Client: My target is a SnoaL-like domain-containing protein: MRDKAREPEDLTRLFVERSNAGDAEGVAELYEPDAVMAYPPGETTVGRPAIRALWEEVLSHNPRFEPEPPLPTLISGDIALTATPPKDGTRARAQVARRQPDGTWLRLLDQPEFRPPE

My starting binder is a nanobody: QVQLVETGGGLVQPGGSLRLSCTASGFTVSDYNMNWVRQAPGKGLEWLSSILVIMSIILYADSVKGRFTISRDNAKNTLYLQMNSLQPDDTAVYFCAKSDKIVPGGDFDYWGQGTQVTVSS

Where do they meet?

Consultant: Numbering runs sequentially along each chain, without an antibody scheme. The binder's CDR2 loop sets Ile54, Met55 and Ile57 into a largely hydrophobic site lined by target Phe15, Tyr39, Trp55, Val58, Phe65 and Pro112. CDR3 lies along the target helix bearing Glu57 and His61, while CDR1 reaches target Arg115. All structures and outcomes here are computed predictions, not measurements.

Client: Binder Met55 sits against target Phe15, Trp55, Phe65 and Arg93. Is Met55 to Phe better, worse or a tie?

Consultant: Worse, by a large predicted margin. No reliable bound arrangement emerges. The pocket probably accommodates flexible methionine more easily than a rigid ring.

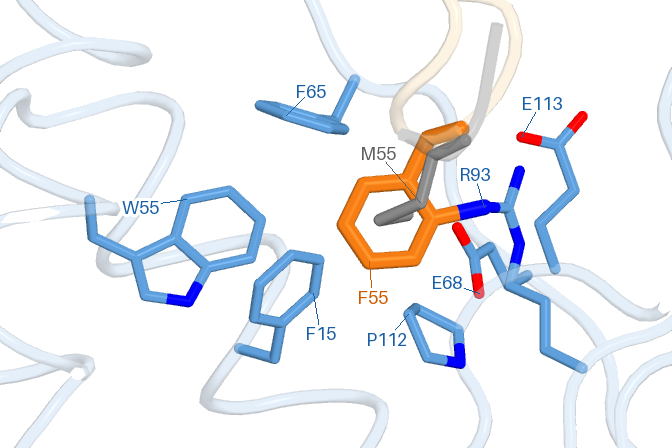
Met55 to Phe, with the old side chain gray, the new one orange, and target residues including Phe15, Trp55 and Phe65 blue. In every panel, a dashed line is a polar contact in that particular model; a bond that most other predictions lack is treated as absent in the text.

Client: Binder Ile54 touches target Met37, Tyr39, Trp55 and Pro112. Does Ile54 to Trp damage the interface?

Consultant: Yes, predicted binding suffers badly, and the binder's placement becomes uncertain. Tryptophan is likely too bulky for this space.

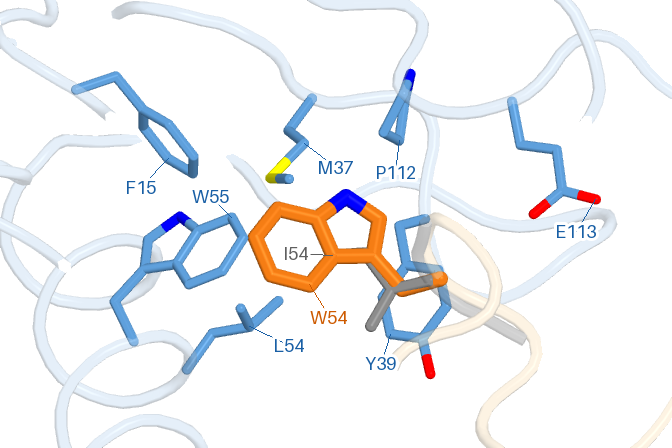
Ile54 to Trp, overlaid on the earlier pose, near target Met37, Tyr39 and Trp55.

Client: Binder Ile102 rests on target Tyr39 and Leu54. Say we change Ile102 to Phe: gain, loss or no real change?

Consultant: No real change is predicted, so isoleucine stays. The ring lies against target Glu57 instead, suggesting that this position can trade one contact for another.

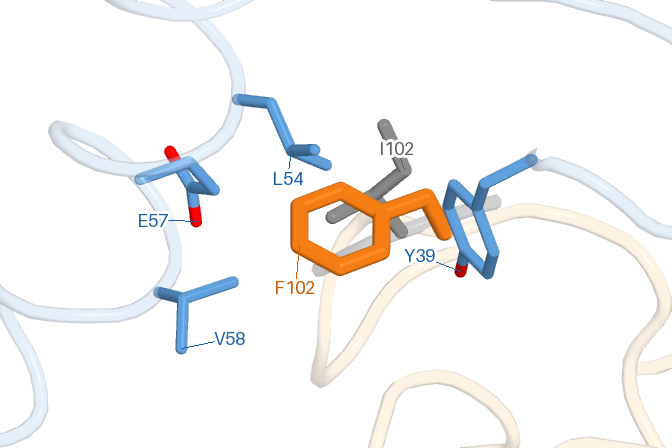
Ile102 to Phe beside target Tyr39, Leu54 and Glu57.

Client: Binder Leu52 touches target Val58, and binder Ile54 sits by target Tyr39 and Trp55. Following Leu52 to Phe and Ile54 to Asp, how does the binder compare with the best design so far?

Consultant: It is predicted to bind far worse, with no dependable pose. Burying aspartate's charge is a plausible cause, though neither replacement is isolated.

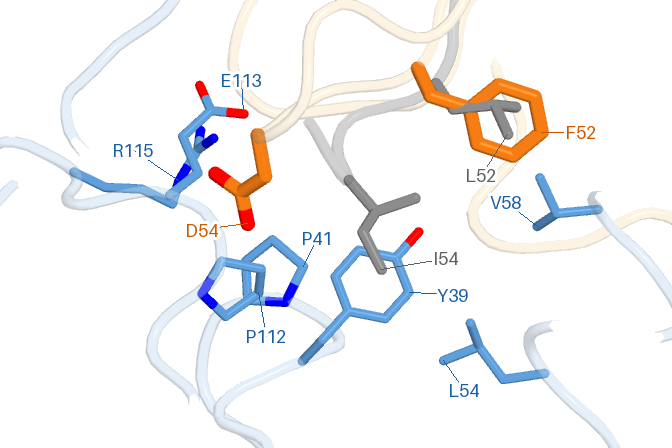
Ile54 to Asp and Leu52 to Phe, overlaid on the earlier pose, near target Tyr39, Val58 and Pro112.

Client: Binder Asp31 forms a salt bridge with target Arg115, and binder Val103 contacts target Glu57. What is the net effect of Asp31 to Ser with Val103 to Gly?

Consultant: No net effect is predicted, and the pair is not kept. Ser31 only grazes target Pro41, Arg115 and Glu118, while Gly103 skims target Glu57 and His61. Neither the salt bridge nor the valine seems essential.

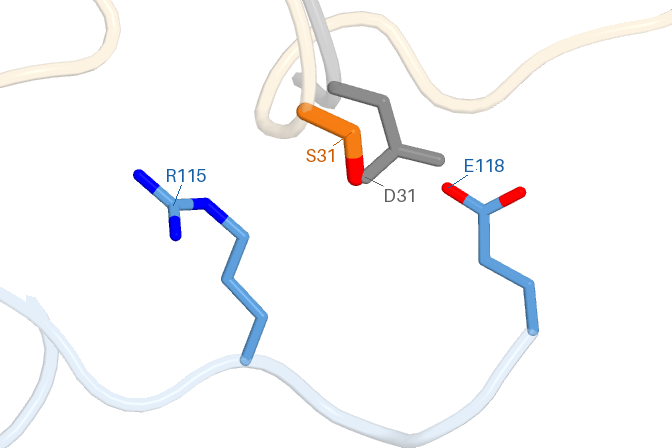
Asp31 to Ser beside target Arg115 and Glu118.

Client: Binder Ile54 lies against target Tyr39 and Trp55, and binder Val103 against target Glu57. How does Ile54 to Ser with Val103 to His fare?

Consultant: Far worse in the prediction, which cannot place the binder reliably. Small, polar serine probably leaves hydrophobic space unfilled, although histidine may contribute.

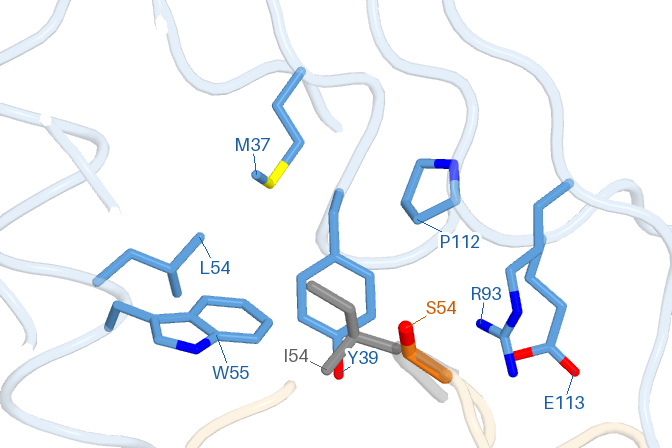
Ile54 to Ser among target Met37, Tyr39, Trp55 and Pro112.

Client: Binder Leu52 meets target Val58, while binder Ser56 brushes target Thr90 and Glu113. Would you tag Leu52 to Ser with Ser56 to Asp as better, worse or a tie?

Consultant: Much worse, as computed, with no trustworthy pose. Aspartate may be repelled by target Glu113, and losing leucine may remove useful packing.

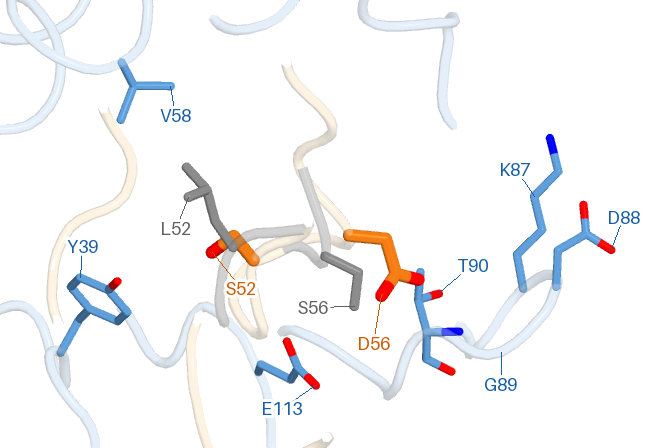
Ser56 to Asp and Leu52 to Ser, overlaid on the earlier pose, near target Val58, Thr90 and Glu113.

Client: Binder Leu59 contacts target His61 and Pro63, and binder Ile102 contacts target Tyr39 and Leu54. Does Leu59 to Lys with Ile102 to Tyr harm the interface?

Consultant: Yes, binding is expected to suffer greatly, and the new contacts are uncertain. Since position 102 tolerates phenylalanine, I suspect the charged lysine, but tyrosine's hydroxyl could also matter.

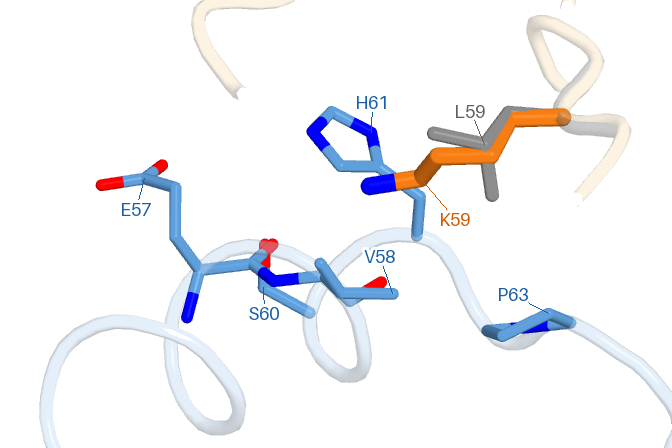
Leu59 to Lys, overlaid on the earlier pose, near target His61 and Pro63.

Client: Binder Met55 reaches target Phe15 and Phe65, while binder Ile102 meets target Tyr39 and Leu54. Suppose we combine Met55 to Phe and Ile102 to Met: gain, loss or no real change?

Consultant: A large predicted loss, without a settled pose. Phenylalanine at 55 does that alone, so it probably suffices here, and we learn little about methionine at 102.

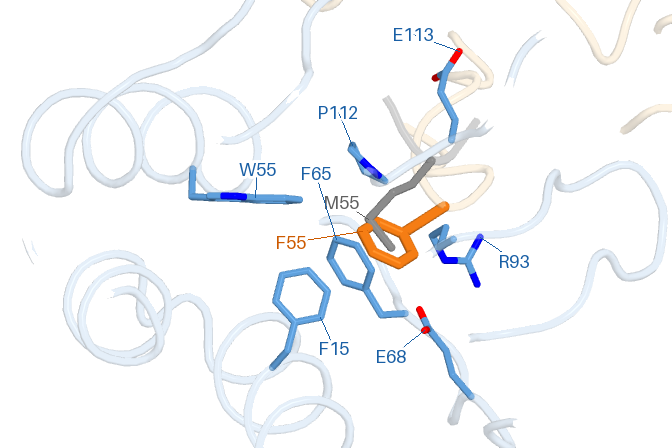
Met55 to Phe among target Phe15, Trp55, Phe65 and Arg93.

Client: Binder Asn33 lightly touches target Tyr39, and binder Met55 occupies that aromatic pocket. After Asn33 to Tyr and Met55 to Asp, how does binding compare?

Consultant: It is predicted to be far weaker, with no clear binding geometry. A carboxylate likely suits the pocket poorly, though the added tyrosine could also crowd the interface. The starting nanobody remains the best design so far.

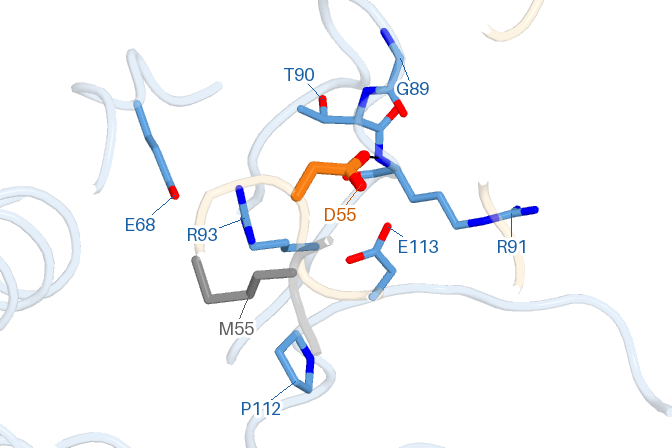
Met55 to Asp near target Arg93, Pro112 and Glu113.

Client: Binder Asp31 pairs with target Arg115, and binder Pro104 rests on target His61. What is the net effect of Asp31 to Ser with Pro104 to Thr?

Consultant: A net gain in predicted binding, and both carry forward. Ser31 hydrogen-bonds to target Glu118, and Thr104 keeps the His61 contact. Binder Val53 gains a backbone hydrogen bond to target Arg115, binder Ile102 reaches target His61, and binder Leu52 eases off target Val58. Removing proline may let the loops settle differently, but neither replacement appears alone, so the credit belongs to the pair.

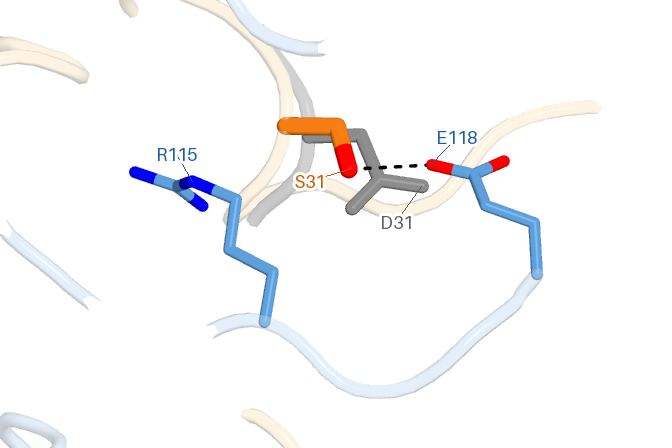
Asp31 to Ser with target Arg115 and Glu118.

Client: Binder Ile54 now touches target Tyr39, Trp55 and Pro112. How does Ile54 to Leu fare against the best design so far?

Consultant: It fares better in the prediction and is kept. Leucine retains those contacts and adds the target's own Leu54. Binder Trp47 now leans on target His61 and binder Lys65 hydrogen-bonds to that residue's backbone, while binder Ile102 loses its contact there. The same hydrophobic volume, branched farther from the backbone, apparently fits better.

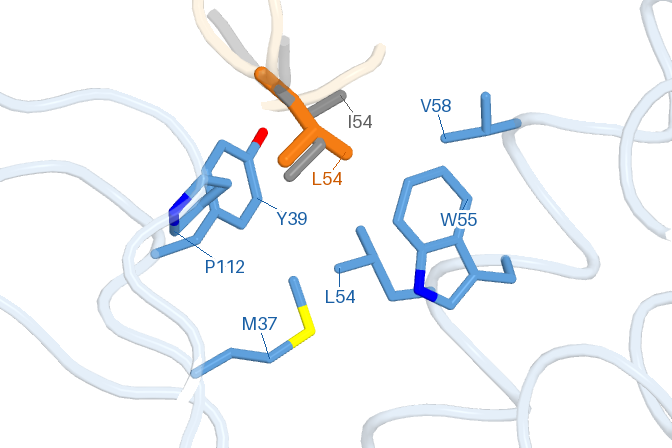
Binder Ile54 to Leu among target Tyr39, Leu54, Trp55 and Pro112.

Client: Binder Leu52 now just grazes target Val58, while binder Ile57 nestles among target Trp55, Val58, Pro63 and Phe65. Leu52 to Phe with Ile57 to Tyr: better, worse or a tie?

Consultant: Far worse by prediction, leaving the binder's position unresolved. Tyrosine may overfill the space around 57, although phenylalanine could share the blame.

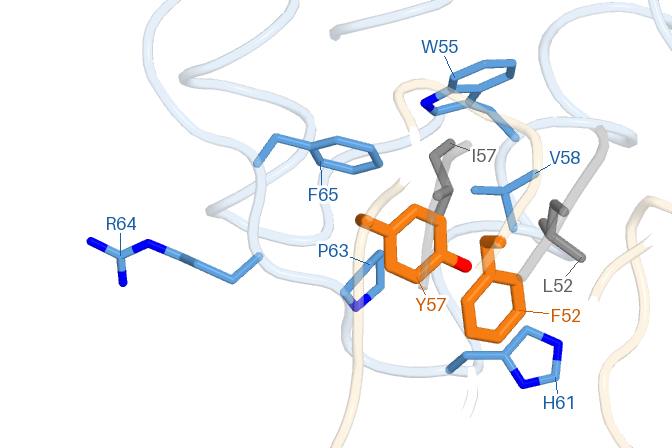
Ile57 to Tyr and Leu52 to Phe near target Trp55, Val58, Pro63 and Phe65.

Client: Binder Ser56 lightly contacts target Thr90 and Glu113, and binder Ile57 fills that same hydrophobic patch. Does Ser56 to Asn with Ile57 to Met damage the interface?

Consultant: Yes, modelled binding falls sharply, and no convincing complex forms. The patch may need isoleucine's compact shape, or asparagine may crowd the loop; this design cannot separate the two.

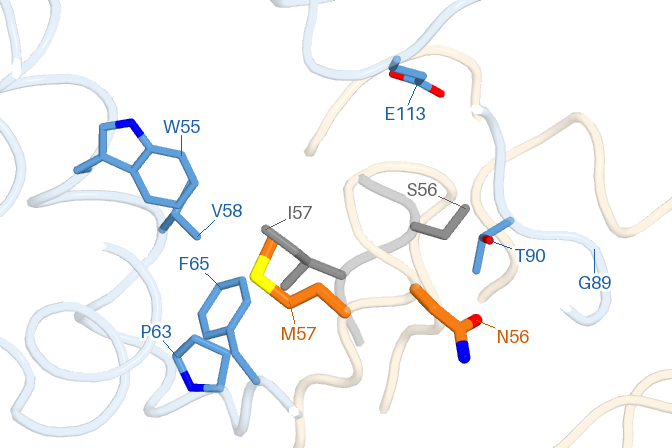
Ile57 to Met and Ser56 to Asn near target Trp55, Phe65, Thr90 and Glu113.

Client: Binder Leu59 lies against target His61 and Pro63. Say we introduce Leu59 to Asp: gain, loss or no real change?

Consultant: A large predicted loss. Aspartate touches and hydrogen-bonds to target His61, but loses Pro63, and the binder shifts. Binder Ile57 leaves target Trp55 and Val58, and binder Trp47 leaves target His61. Binder Leu52, Leu54 and Ile102 pick up target His61, Val58 and Pro40, respectively. Leucine at 59 probably holds the loop in a register that these new contacts cannot make up for.

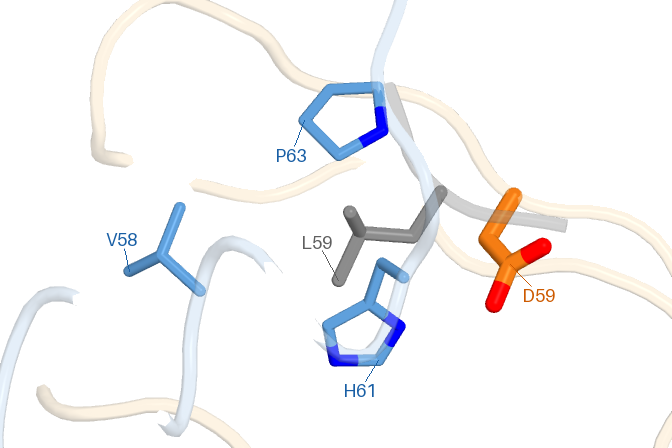
Leu59 to Asp beside target Val58, His61 and Pro63.

Client: Binder Val53 presses against target Pro41 and Arg115, while binder Asp100 makes no consistent contact. What is the net effect of Val53 to Ala with Asp100 to Asn?

Consultant: A predicted net gain, so both are kept. Both new residues brush target Tyr39 and Pro41; Ala53 also grazes target Glu113, and Asn100 target Pro40 and Glu43. Binder Tyr32 gains packing against target Pro41. Such light contacts explain little. Alanine may make room, or removing a negative charge near target Glu43 may help.

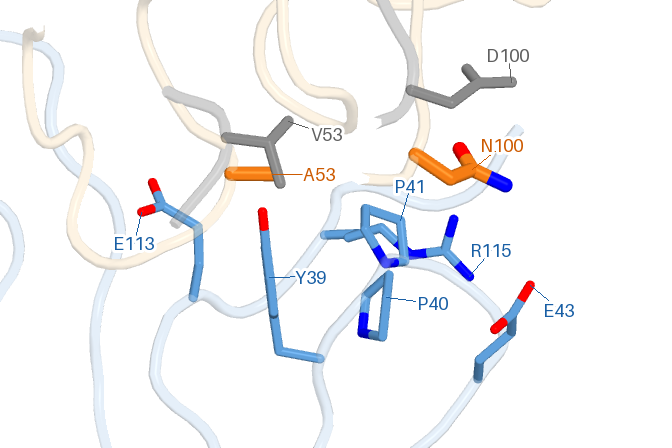
Val53 to Ala and Asp100 to Asn near target Tyr39, Pro41, Glu43 and Arg115.

Client: Binder Ser56 now rests on target Thr90 and hydrogen-bonds to target Glu113 through both backbone and side chain. Binder Gly105 has no lasting contact. How does Ser56 to Gly with Gly105 to Asp fare?

Consultant: About equally in the prediction, so neither is adopted. Gly56 keeps the backbone bond to target Glu113, and Asp105 finds no steady partner. The backbone at 56 may matter more than the hydroxyl.

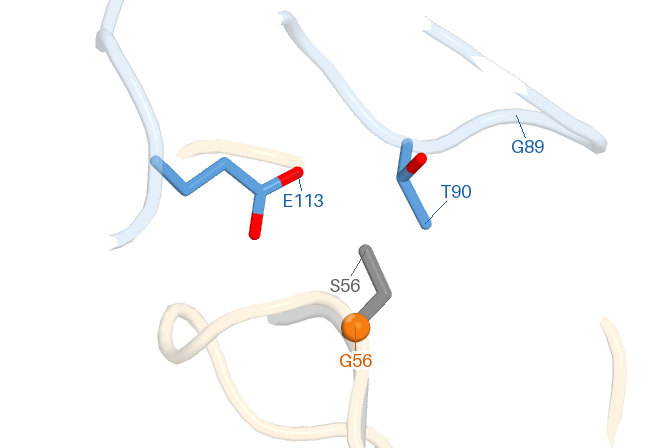
Ser56 to Gly beside target Gly89, Thr90 and Glu113.

Client: Which design is best overall?

Consultant: The one carrying Asp31 to Ser, Val53 to Ala, Ile54 to Leu, Asp100 to Asn and Pro104 to Thr: QVQLVETGGGLVQPGGSLRLSCTASGFTVSSYNMNWVRQAPGKGLEWLSSILALMSIILYADSVKGRFTISRDNAKNTLYLQMNSLQPDDTAVYFCAKSNKIVTGGDFDYWGQGTQVTVSS

It is predicted to bind far better than the starting nanobody, with a confidently modelled interface.

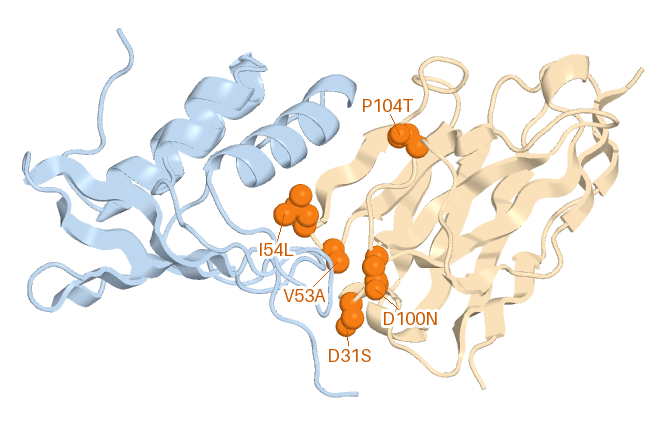
The whole final complex, with the target pale blue, the binder pale orange, and side chains that differ from the start as orange spheres.

Client: So what does this target want from a binder?

Consultant: The predictions favor a closely fitted, aliphatic CDR2. That means binder Leu54 against target Tyr39, Leu54, Trp55 and Pro112; flexible Met55 against target Phe15, Phe65 and Arg93; compact Ile57 against target Trp55, Val58, Pro63 and Phe65; and Leu59 against target His61 and Pro63. Backbone hydrogen bonds from binder Met55 and a small residue at 56 tie the loop to target Pro112 and Glu113.

Around that core, they favor modest, uncharged binder side chains, supported as pairs: Ser31 with Thr104, and Ala53 with Asn100. In the final model, binder Trp47, Lys65 and Thr104 gather around target His61, binder Asn33 hydrogen-bonds to target Tyr39, and binder Ser31 lies against target Arg115. Binder positions 102, 103 and 105 appear more forgiving.

The predictions argue against aromatic bulk at binder positions 54 and 55, and against aspartate at 59. Less certainly, because the evidence comes from paired replacements, they disfavor polar or charged residues at 54 and 55, lysine at 59, larger residues at 56, and replacing Leu52 or Ile57.